A nanobody against a BlaI/MecI/CopY family transcriptional regulator

An arginine stands out in a loop of this Spirochaetota bacterium regulator, offering a binder both a positive charge and a long side chain to lie against. Nearby strands mix isoleucines with lysines. No binder here was made or tested; structures and outcomes alike were computed.

Target: MSRKLLNDLSKRERQIMNIVYRMRNASAKEIQEKIPDPPGYSTIRKLLNILENKGFLKHIKIGLKYIYSPTISRKKAMRSALRQLLETYFDNSIEDAVSALIELKSGDLSDREFNNLISHIEKTRESEEL

Starting nanobody: QVQLVESGGGSVQAGGSLRLSCAASGKTFSDGLFGWFRQAPGKEREGVAALFNYLISKYYADSVKGRFTVSLDNAKNTVYLQMNSLKPEDTALYYCAAFENDDEDEDGLQEEEYWGQGTQVTVSA

Folding the sequences together gives this model.
Amino acid sequence: MSRKLLNDLSKRERQIMNIVYRMRNASAKEIQEKIPDPPGYSTIRKLLNILENKGFLKHIKIGLKYIYSPTISRKKAMRSALRQLLETYFDNSIEDAVSALIELKSGDLSDREFNNLISHIEKTRESEEL
Amino acid sequence: QVQLVESGGGSVQAGGSLRLSCAASGKTFSDGLFGWFRQAPGKEREGVAALFNYLISKYYADSVKGRFTVSLDNAKNTVYLQMNSLKPEDTALYYCAAFENDDEDEDGLQEEEYWGQGTQVTVSA
């Protein structure tokens, strides 16, 4: 296998990777505290070792503690996840995906945030004409 | 041309305090993990404290917990290590390090580590 693929991970491995991406850096204890239906501490440490051996995690050591971070950048992981989401649920329609996001967050968007989104869309359209 | 420059080392008697500074230049580390490491003669380098900028998470070796405090000044791009109640066993060359996982220049695998030259801390009995 010549390439690391996040979608080849087990359910628990994906849960850990999602937590580490959200936190950017995490200890095993911090991961255990955030994972749903947490397994025991020794199981968390085993899963972290597996992810490190698969090349998805790296660590630094502070005293006797390991602080884990992803090997694949958050930006690249985000772009891959967005592409997969578009393909899976929206037939690669950006219009449909954006509409769904707006509907999902309609009660949480301030007028300023909404206007910022409109402005960003307009700037992107202008760049394409140029 | 990322540079980390440590300062604030020196000699102090046991029970004293020192504050180390690490000024970072050449890059802004908004998502960076900063670490303080030390190496005594004849020993391996060990991590003593780290700070993650985004969540303001702090990590300490058990040997320094409660005595050392790591902090960050984002405006100056400078990380600090306040060392109180110093012991002779804290004598070492102290290094600042920064760890960045930015993929702007590559296919998303960015393993850049930046290290300073070190500042000597000597604690006499």
């Amino acid at each position: 296998m010549s390439r690391k693929l996040l979608n080849d991970l087990s359910k628990r491995e994906r849960q850990i990777m999602n937590i580490v991406y959200r936190m950017r850096n995490a200890s095993a204890k911090e991961i255990q505290e955030k994972i749903p239906d947490p397994p025991g501490y020794s199981t968390i440490r085993k899963l972290l070792n597996i992810l490190e051996n698969k090349g998805f995690l790296k660590h630094i050591k502070i005293g006797l503690k390991y602080i884990y971070s992803p090997t694949i950048s958050r930006k690249k992981a985000m772009r891959s996840a967005l592409r997969q989401l578009l393909e899976t649920y929206f037939d690669n329609s950006i219009e449909d995906a954006v509409s769904a996001l707006i509907e999902l967050k309609s009660g949480d968007l301030s007028d300023r945030e909404f206007n910022n989104l409109i402005s960003h869309i307009e700037k992107t359209r202008e760049s394409e004409e140029l | 041309q990322v540079q980390l420059v440590e300062s604030g080392g020196g000699s102090v008697q046991a029970g004293g305090s020192l504050r180390l500074s690490c000024a970072a230049s050449g890059k802004t580390f908004s998502d960076g993990l900063f670490g303080w490491f030390r190496q005594a003669p004849g020993k391996e380098r060990e991590g003593v404290a780290a700070l993650f900028n985004y969540l303001i998470s702090k990590y300490y070796a058990d040997s320094v917990k409660g005595r050392f405090t790591v902090s960050l000044d984002n405006a100056k791009n400078t990380v600090y290590l306040q060392m109180n109640s110093l012991k002779p066993e804290d004598t070492a060359l102290y290094y600042c390090a920064a760890f960045e996982n930015d993929d702007e220049d590559e296919d998303g695998l960015q393993e850049e580590e930046y290290w300073g030259q070190g500042t000597q801390v000597t604690v006499s009995a």

Numbering is sequential along each chain, and residues belong to the binder unless marked as the target's. Initially, Asp31 in CDR1 formed a salt bridge with that arginine, target Arg24. In CDR2, Phe52, Tyr54 and Leu55 covered target Met23 to Asn25, while Tyr59 hydrogen-bonded to target Glu30. Leu33 in CDR1 and Phe99 in CDR3 rested on target Ile60. Each step was compared with the incumbent, the best design so far, and only improvements were carried forward.

Step 1 combined Asp102Asn, Gly108Glu and Leu109Pro in CDR3, which seemed not to matter for predicted binding. Proline gave up leucine's packing on target Ile72, and neither Asn102 nor Glu108 found a partner, suggesting that this packing was dispensable.

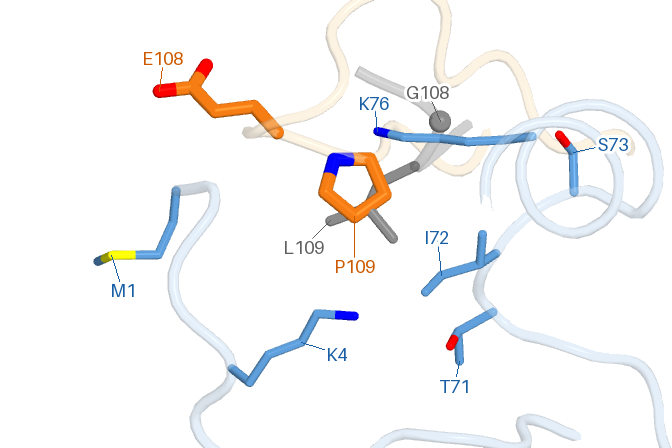
Leu109Pro and Gly108Glu near target Thr71, Ile72 and Lys76, with old side chains gray, new ones orange and target residues blue. In every panel, a dashed line is a polar contact in that particular model; the description keeps to bonds found in a majority of the models.

Step 2 introduced Asp107Gln, Leu109His and Gln110Arg. Predicted affinity was maintained. The hydrogen bond from the backbone of residue 107 to target Lys76 disappeared, as did packing on target Ile72, so this stretch apparently contributed little.

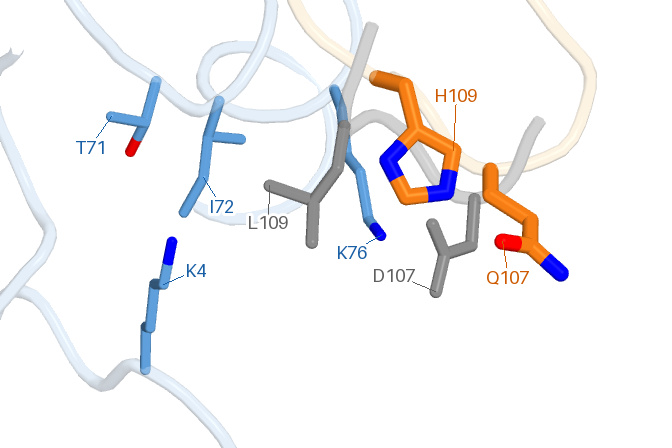
Leu109His and Asp107Gln near target Thr71, Ile72 and Lys76.

With Phe52Ser, Asn101Pro and Glu112Asn in step 3, binding was expected to be better, and this became the incumbent. Serine traded phenylalanine's broad packing for a hydrogen bond to target Asn25, whose amide suits a small polar partner. Pro101 settled against target Ser73, perhaps stiffening CDR3, while Asn112 only grazed target Lys58. That lysine lost its salt bridge to Glu111 but bonded to the Glu100 backbone. No swap could be credited alone.

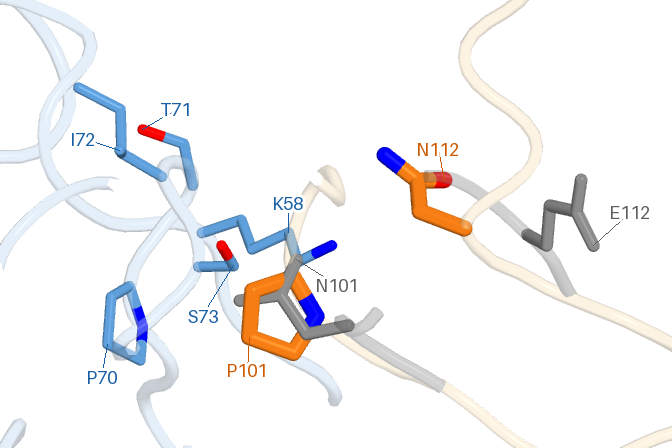
Asn101Pro and Glu112Asn near target Lys58 and Pro70 to Ser73.

In step 4, Leu109Pro, Gln110Val and Glu113Tyr seemed to make no difference to modelled binding. None of these CDR3 positions held the target steadily in the incumbent, and the new tyrosine merely brushed target Lys58 to Ile60.

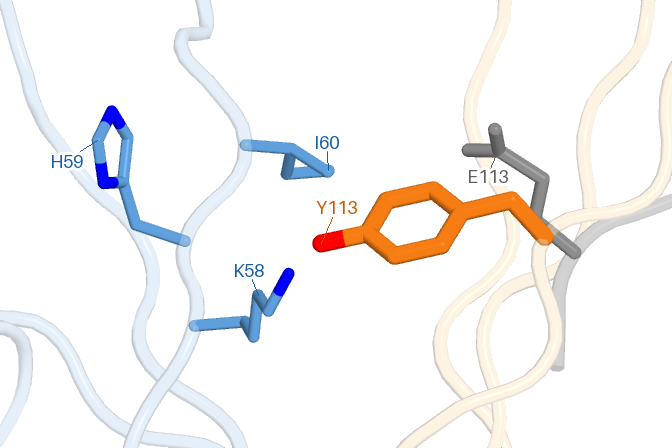
Glu113Tyr near target Lys58, His59 and Ile60.

Step 5 brought Gly32Ser, Phe99Leu, Asp102Glu and Glu104Ala. Predicted affinity worsened. Residue 99 shifted from target Ile60 to target Lys58, residue 102 lost its backbone hydrogen bonds with target Thr71 and Ser73, and alanine could not keep glutamate's salt bridge to target Arg79. Ser32 changed little, so the CDR3 losses may have added up.

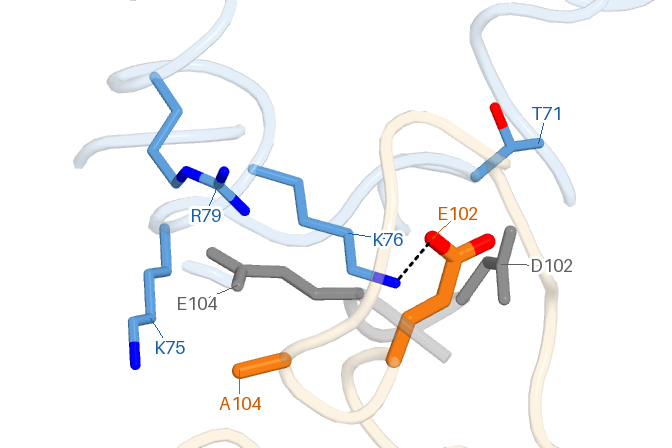
Asp102Glu and Glu104Ala near target Thr71, Lys75 and Arg79.

Given Leu55Phe, Tyr59Pro, Phe99Leu and Pro101Lys in step 6, binding was expected to be far poorer. The variant could not be placed reliably, leaving its contacts unknown. Proline cannot reproduce tyrosine's hydrogen bond to target Glu30 and may distort a strand, but the other replaced residues had also touched the target.

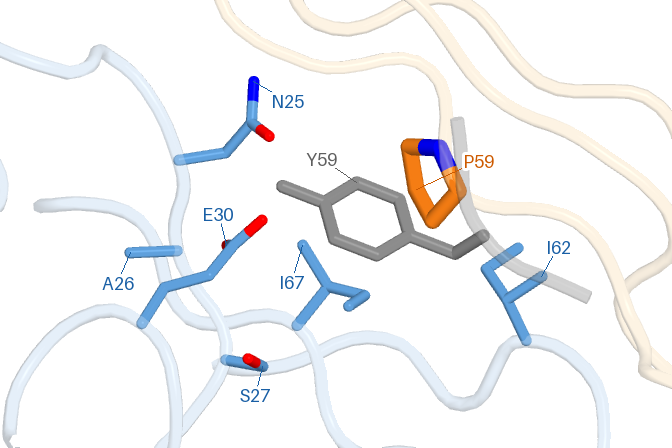
Tyr59Pro with target Glu30, Ile62 and Ile67.

Step 7's Glu104Asp, Gly108Glu, Leu109Asn and Gln110Thr appeared neutral for predicted binding. The shorter Asp104 lost the salt bridge to target Arg79 and made a backbone hydrogen bond to target Lys76, so that bridge looked replaceable. The other positions still had no lasting contact.

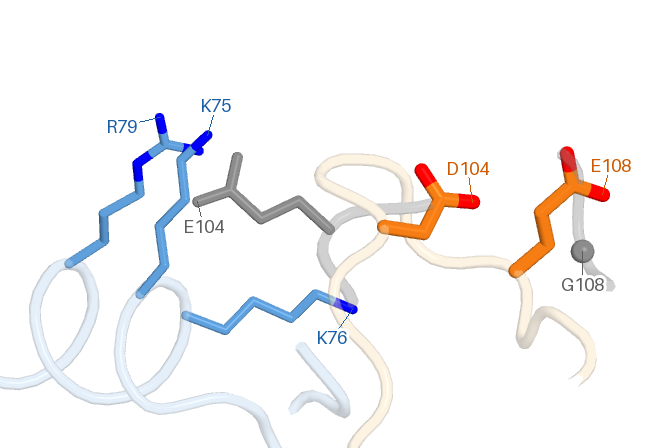
Glu104Asp and Gly108Glu near target Lys75, Lys76 and Arg79.

Step 8 introduced Asp31Gln, Leu33Gln, Asp102Met and Asp103Leu. Computed affinity fell sharply. No trustworthy arrangement of the complex emerged. Removing both the charge facing target Arg24 and the hydrophobic side chain on target Ile60 and Ile67 was a plausible cause, though the CDR3 swaps could have contributed.

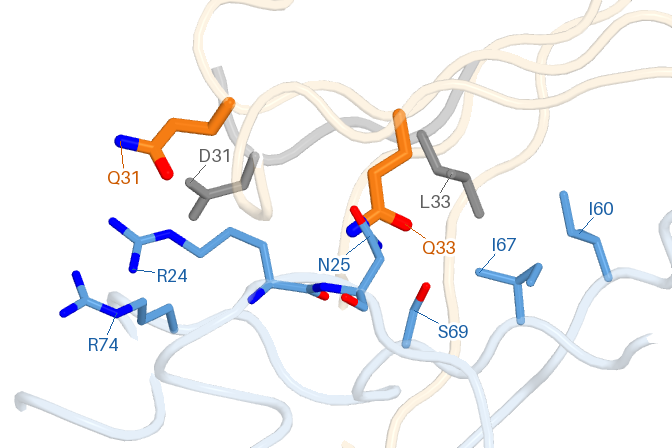
Leu33Gln and Asp31Gln, laid onto the earlier design's pose, near target Arg24, Asn25 and Ile60.

With Leu33Ile, Ser52Asp and Pro101Leu in step 9, binding was predicted to be much poorer. Ile33 no longer reached target Ile67, Asp52 lost the hydrogen bond to target Asn25, and Leu55 left target Met23. Leu101 spread over target Thr71 to Ser73, apparently without making up for the looser CDR2.

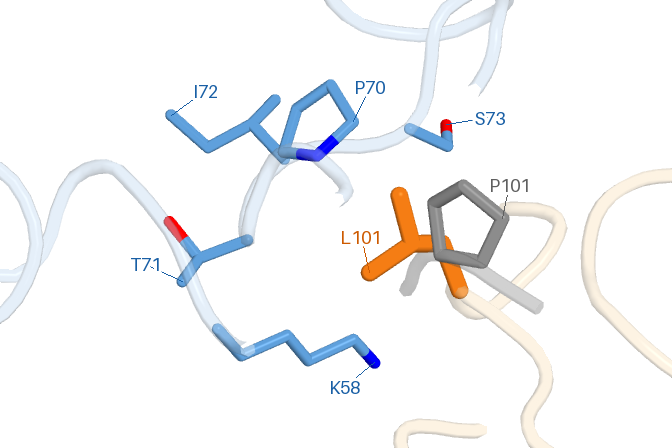
Pro101Leu near target Lys58 and Pro70 to Ser73.

In step 10, Leu33Gln, Tyr54Phe and Phe99Gln seemed to hurt modelled binding. Gln33 gained hydrogen bonds to target Asn25 and Ser69 but left target Ile67, while Gln99 left target Ile60. Phe54 still lay against target Arg24, though Asp31 lost its salt bridge and Ser52 its hydrogen bond. New polar contacts may have been poor compensation for uncovering the isoleucines.

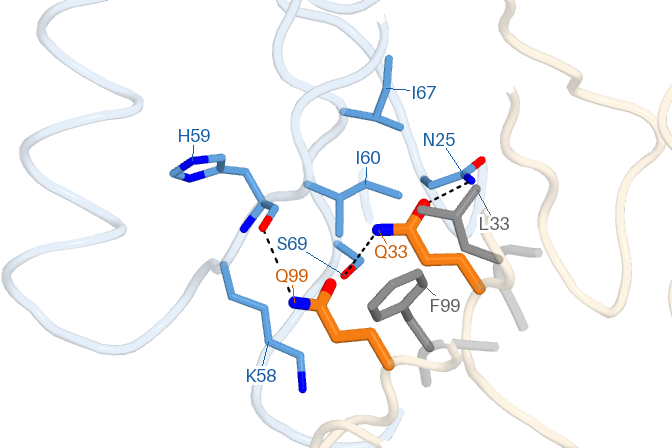
Leu33Gln and Phe99Gln near target Asn25, Ile60 and Ser69.

Step 11 brought Lys58Thr, Phe99Gln and Asp102Asn. Predicted affinity held steady. Binder position 58 had no stable contact either way. Packing by residue 99 on target Ile60 faded, as did the backbone bonds of residue 102, so neither seemed essential with Leu33 still in place.

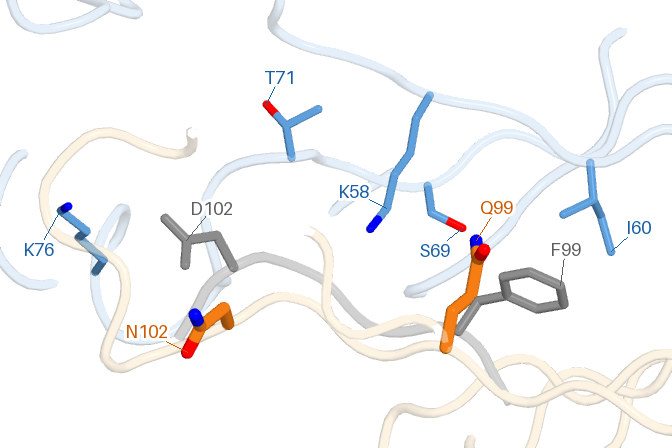
Asp102Asn and Phe99Gln near target Lys58, Ile60 and Thr71.

Given Glu100Val, Asp102Asn, Glu104Gly and Leu109Pro in step 12, binding was expected to be comparable. CDR3 shed backbone hydrogen bonds to target Lys58, Thr71 and Ser73, along with its salt bridge to target Arg79. The contacts did not explain why this cost so little.

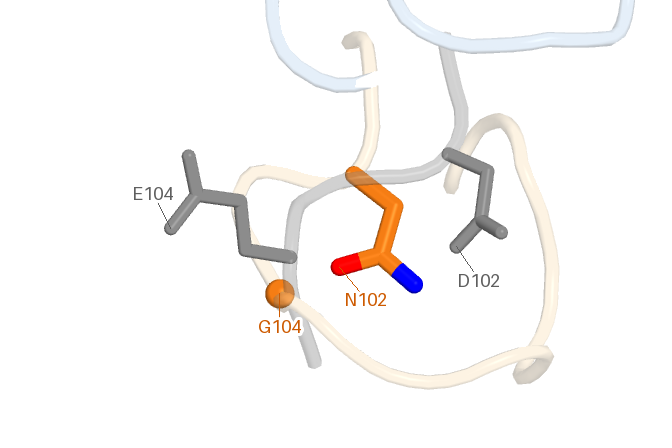
Asp102Asn and Glu104Gly, with the old binder laid onto the new pose and no target residue close enough to draw.

Step 13's Leu33Ile, Tyr54Asp, Ser57Tyr and Tyr59Ala seemed not to alter predicted binding. Ala59 lost target Glu30, but Tyr57 took over both the packing and the hydrogen bond. Likewise, Asp54 formed a salt bridge with target Arg24 as Asp31 let go. The target apparently accepted the same chemistry from different binder positions.

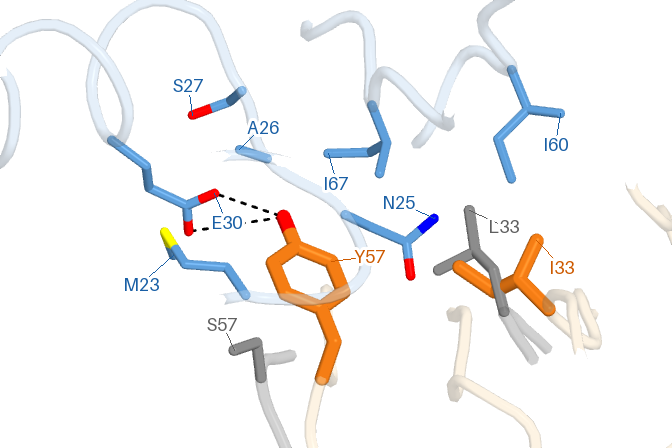
Ser57Tyr and Leu33Ile near target Asn25, Glu30, Ile60 and Ile67.

Step 14 introduced Tyr54Gln, Leu55Tyr and Phe99Arg. Computed affinity declined. The CDR2 swaps gave up packing on target Arg24 and Met23. Arg99 kept touching target Ile60 and bonded to the backbone of target His59, but put a positive charge beside target Lys58, probably an unfavorable pairing.

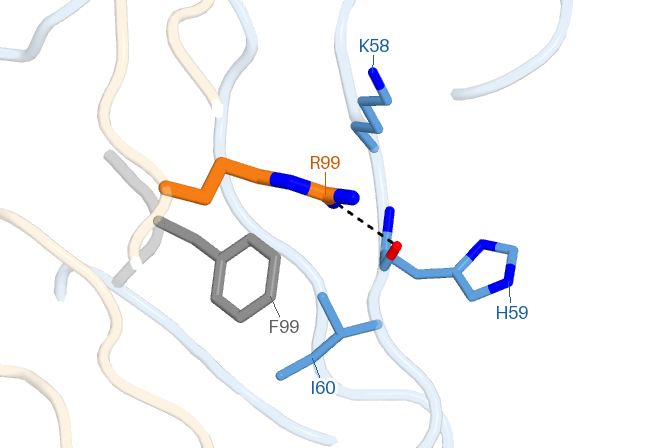
Phe99Arg near target Lys58, His59 and Ile60.

With Ser52Phe, Ser57Ile, Tyr59Leu and Asn112Gln in step 15, binding was expected to be far weaker. The complex was too uncertain to read. The swaps removed the hydroxyls that had bonded to target Asn25 and Glu30; since the starting design had accommodated Phe52, the loss of Tyr59 was a reasonable suspect.

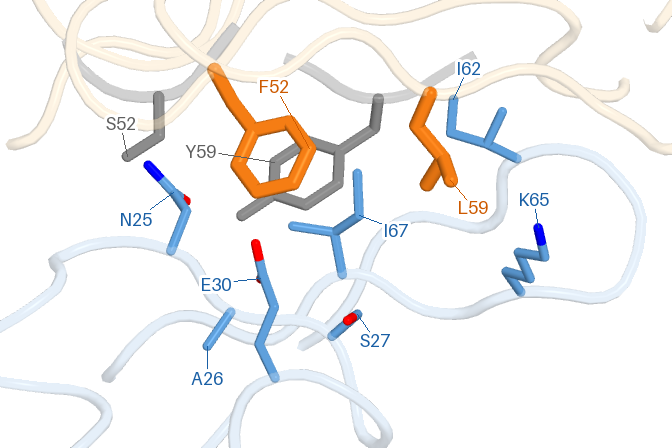
Tyr59Leu and Ser52Phe with target Asn25, Glu30 and Ile67.

In step 16, Asp31Thr, Tyr59Glu and Phe99His seemed to hurt predicted binding greatly. Thr31 lost the salt bridge to target Arg24, and His99 only skimmed target Ile60. Glu59 paired with target Lys65 but also sat near target Glu30, probably replacing a hydrogen bond with repulsion.

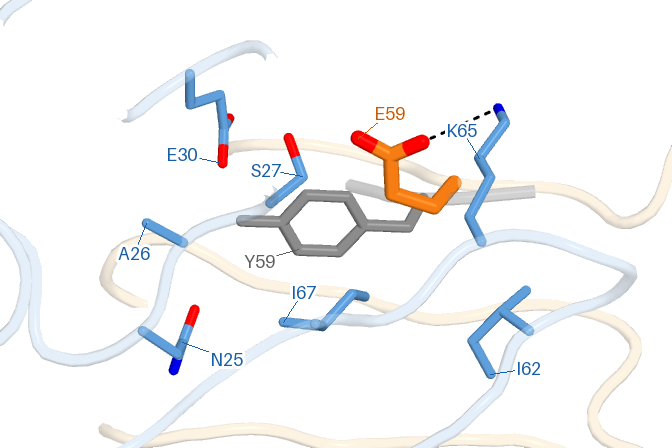
Tyr59Glu near target Glu30, Lys65 and Ile67.

Step 17 brought Ser52Thr, Tyr54Phe and Leu55Trp. Modelled affinity worsened. Thr52 touched target Asn25 without hydrogen-bonding to it, and Phe54 stayed on target Arg24. Trp55 kept target Met23 and added a bond to the backbone of target Arg22. The lost serine bond or the extra bulk may have been responsible.

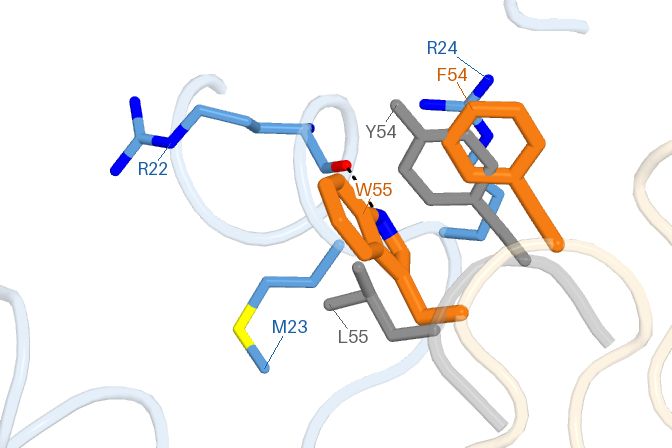
Tyr54Phe and Leu55Trp near target Arg22, Met23 and Arg24.

Given Ser30Glu, Ser57Ile, Glu106Ser and Glu111Leu in step 18, binding was expected to be better, and this became the incumbent. Ile57 lay against target Glu30, Ser106 against target Ile72, and Leu111 against target Lys58 and Ser69, where their predecessors had made little or no contact. Binder Glu30 found no partner. Charged side chains have hydrocarbon stems, and covering them may have helped outweigh the backbone hydrogen bonds lost at Glu100 and Asp102.

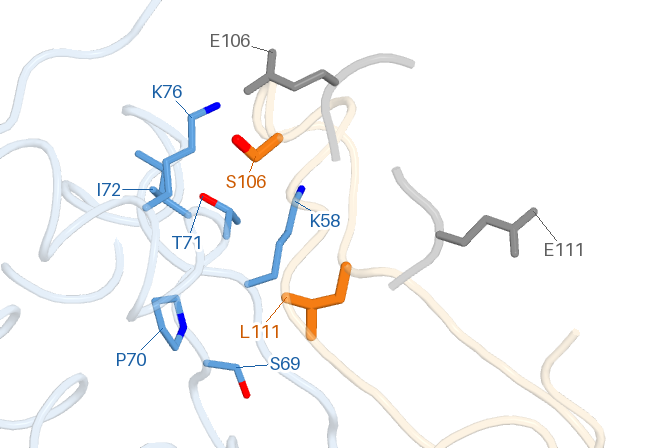
Glu111Leu and Glu106Ser near target Lys58, Ser69 and Ile72, with the old binder laid onto the new pose.

That design was the best overall, carrying Phe52Ser, Asn101Pro and Glu112Asn together with Ser30Glu, Ser57Ile, Glu106Ser and Glu111Leu. It was predicted to bind far better than the start, with moderate confidence in its interface.

Final nanobody: QVQLVESGGGSVQAGGSLRLSCAASGKTFEDGLFGWFRQAPGKEREGVAALSNYLIIKYYADSVKGRFTVSLDNAKNTVYLQMNSLKPEDTALYYCAAFEPDDEDSDGLQLNEYWGQGTQVTVSA

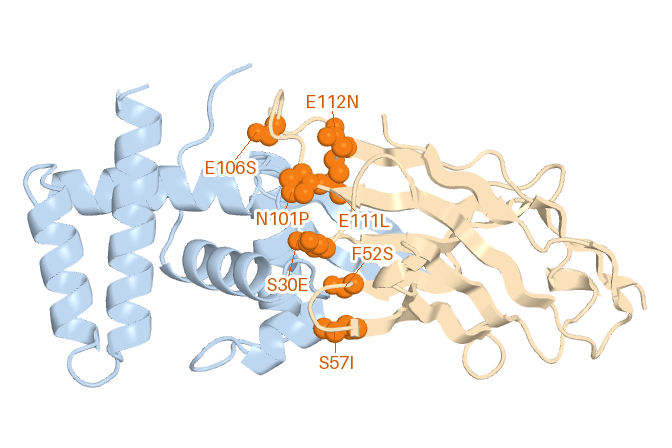
The whole final complex, with the target pale blue, the binder pale orange and side chains that differ from the start as orange spheres.

The predictions favored an interface carried by CDR1 and CDR2, although grouped swaps made each assignment an inference. Target Arg24 suited an acid, Asp31, with Tyr54 alongside. Target Asn25 suited the small hydroxyl of Ser52, target Met23 suited Leu55, and target Ile60 and Ile67 suited a hydrophobic residue at 33, supported by Phe99. Target Glu30 suited a tyrosine, from position 59 or alternatively 57. Framework residues Gly47, Tyr60 and Asp62 held target Gly63 and Lys65 but were never varied. Much of CDR3 tolerated change, and the improved designs added packing there through Pro101, Ser106 and Leu111.

The predictions disfavored designs that removed Asp31 or Tyr59 without a substitute, put glutamine at 33, enlarged Ser52 or placed an aromatic ring at 55. They also argued against like charges, whether an acid at 59 beside target Glu30 or a base at 99 beside target Lys58.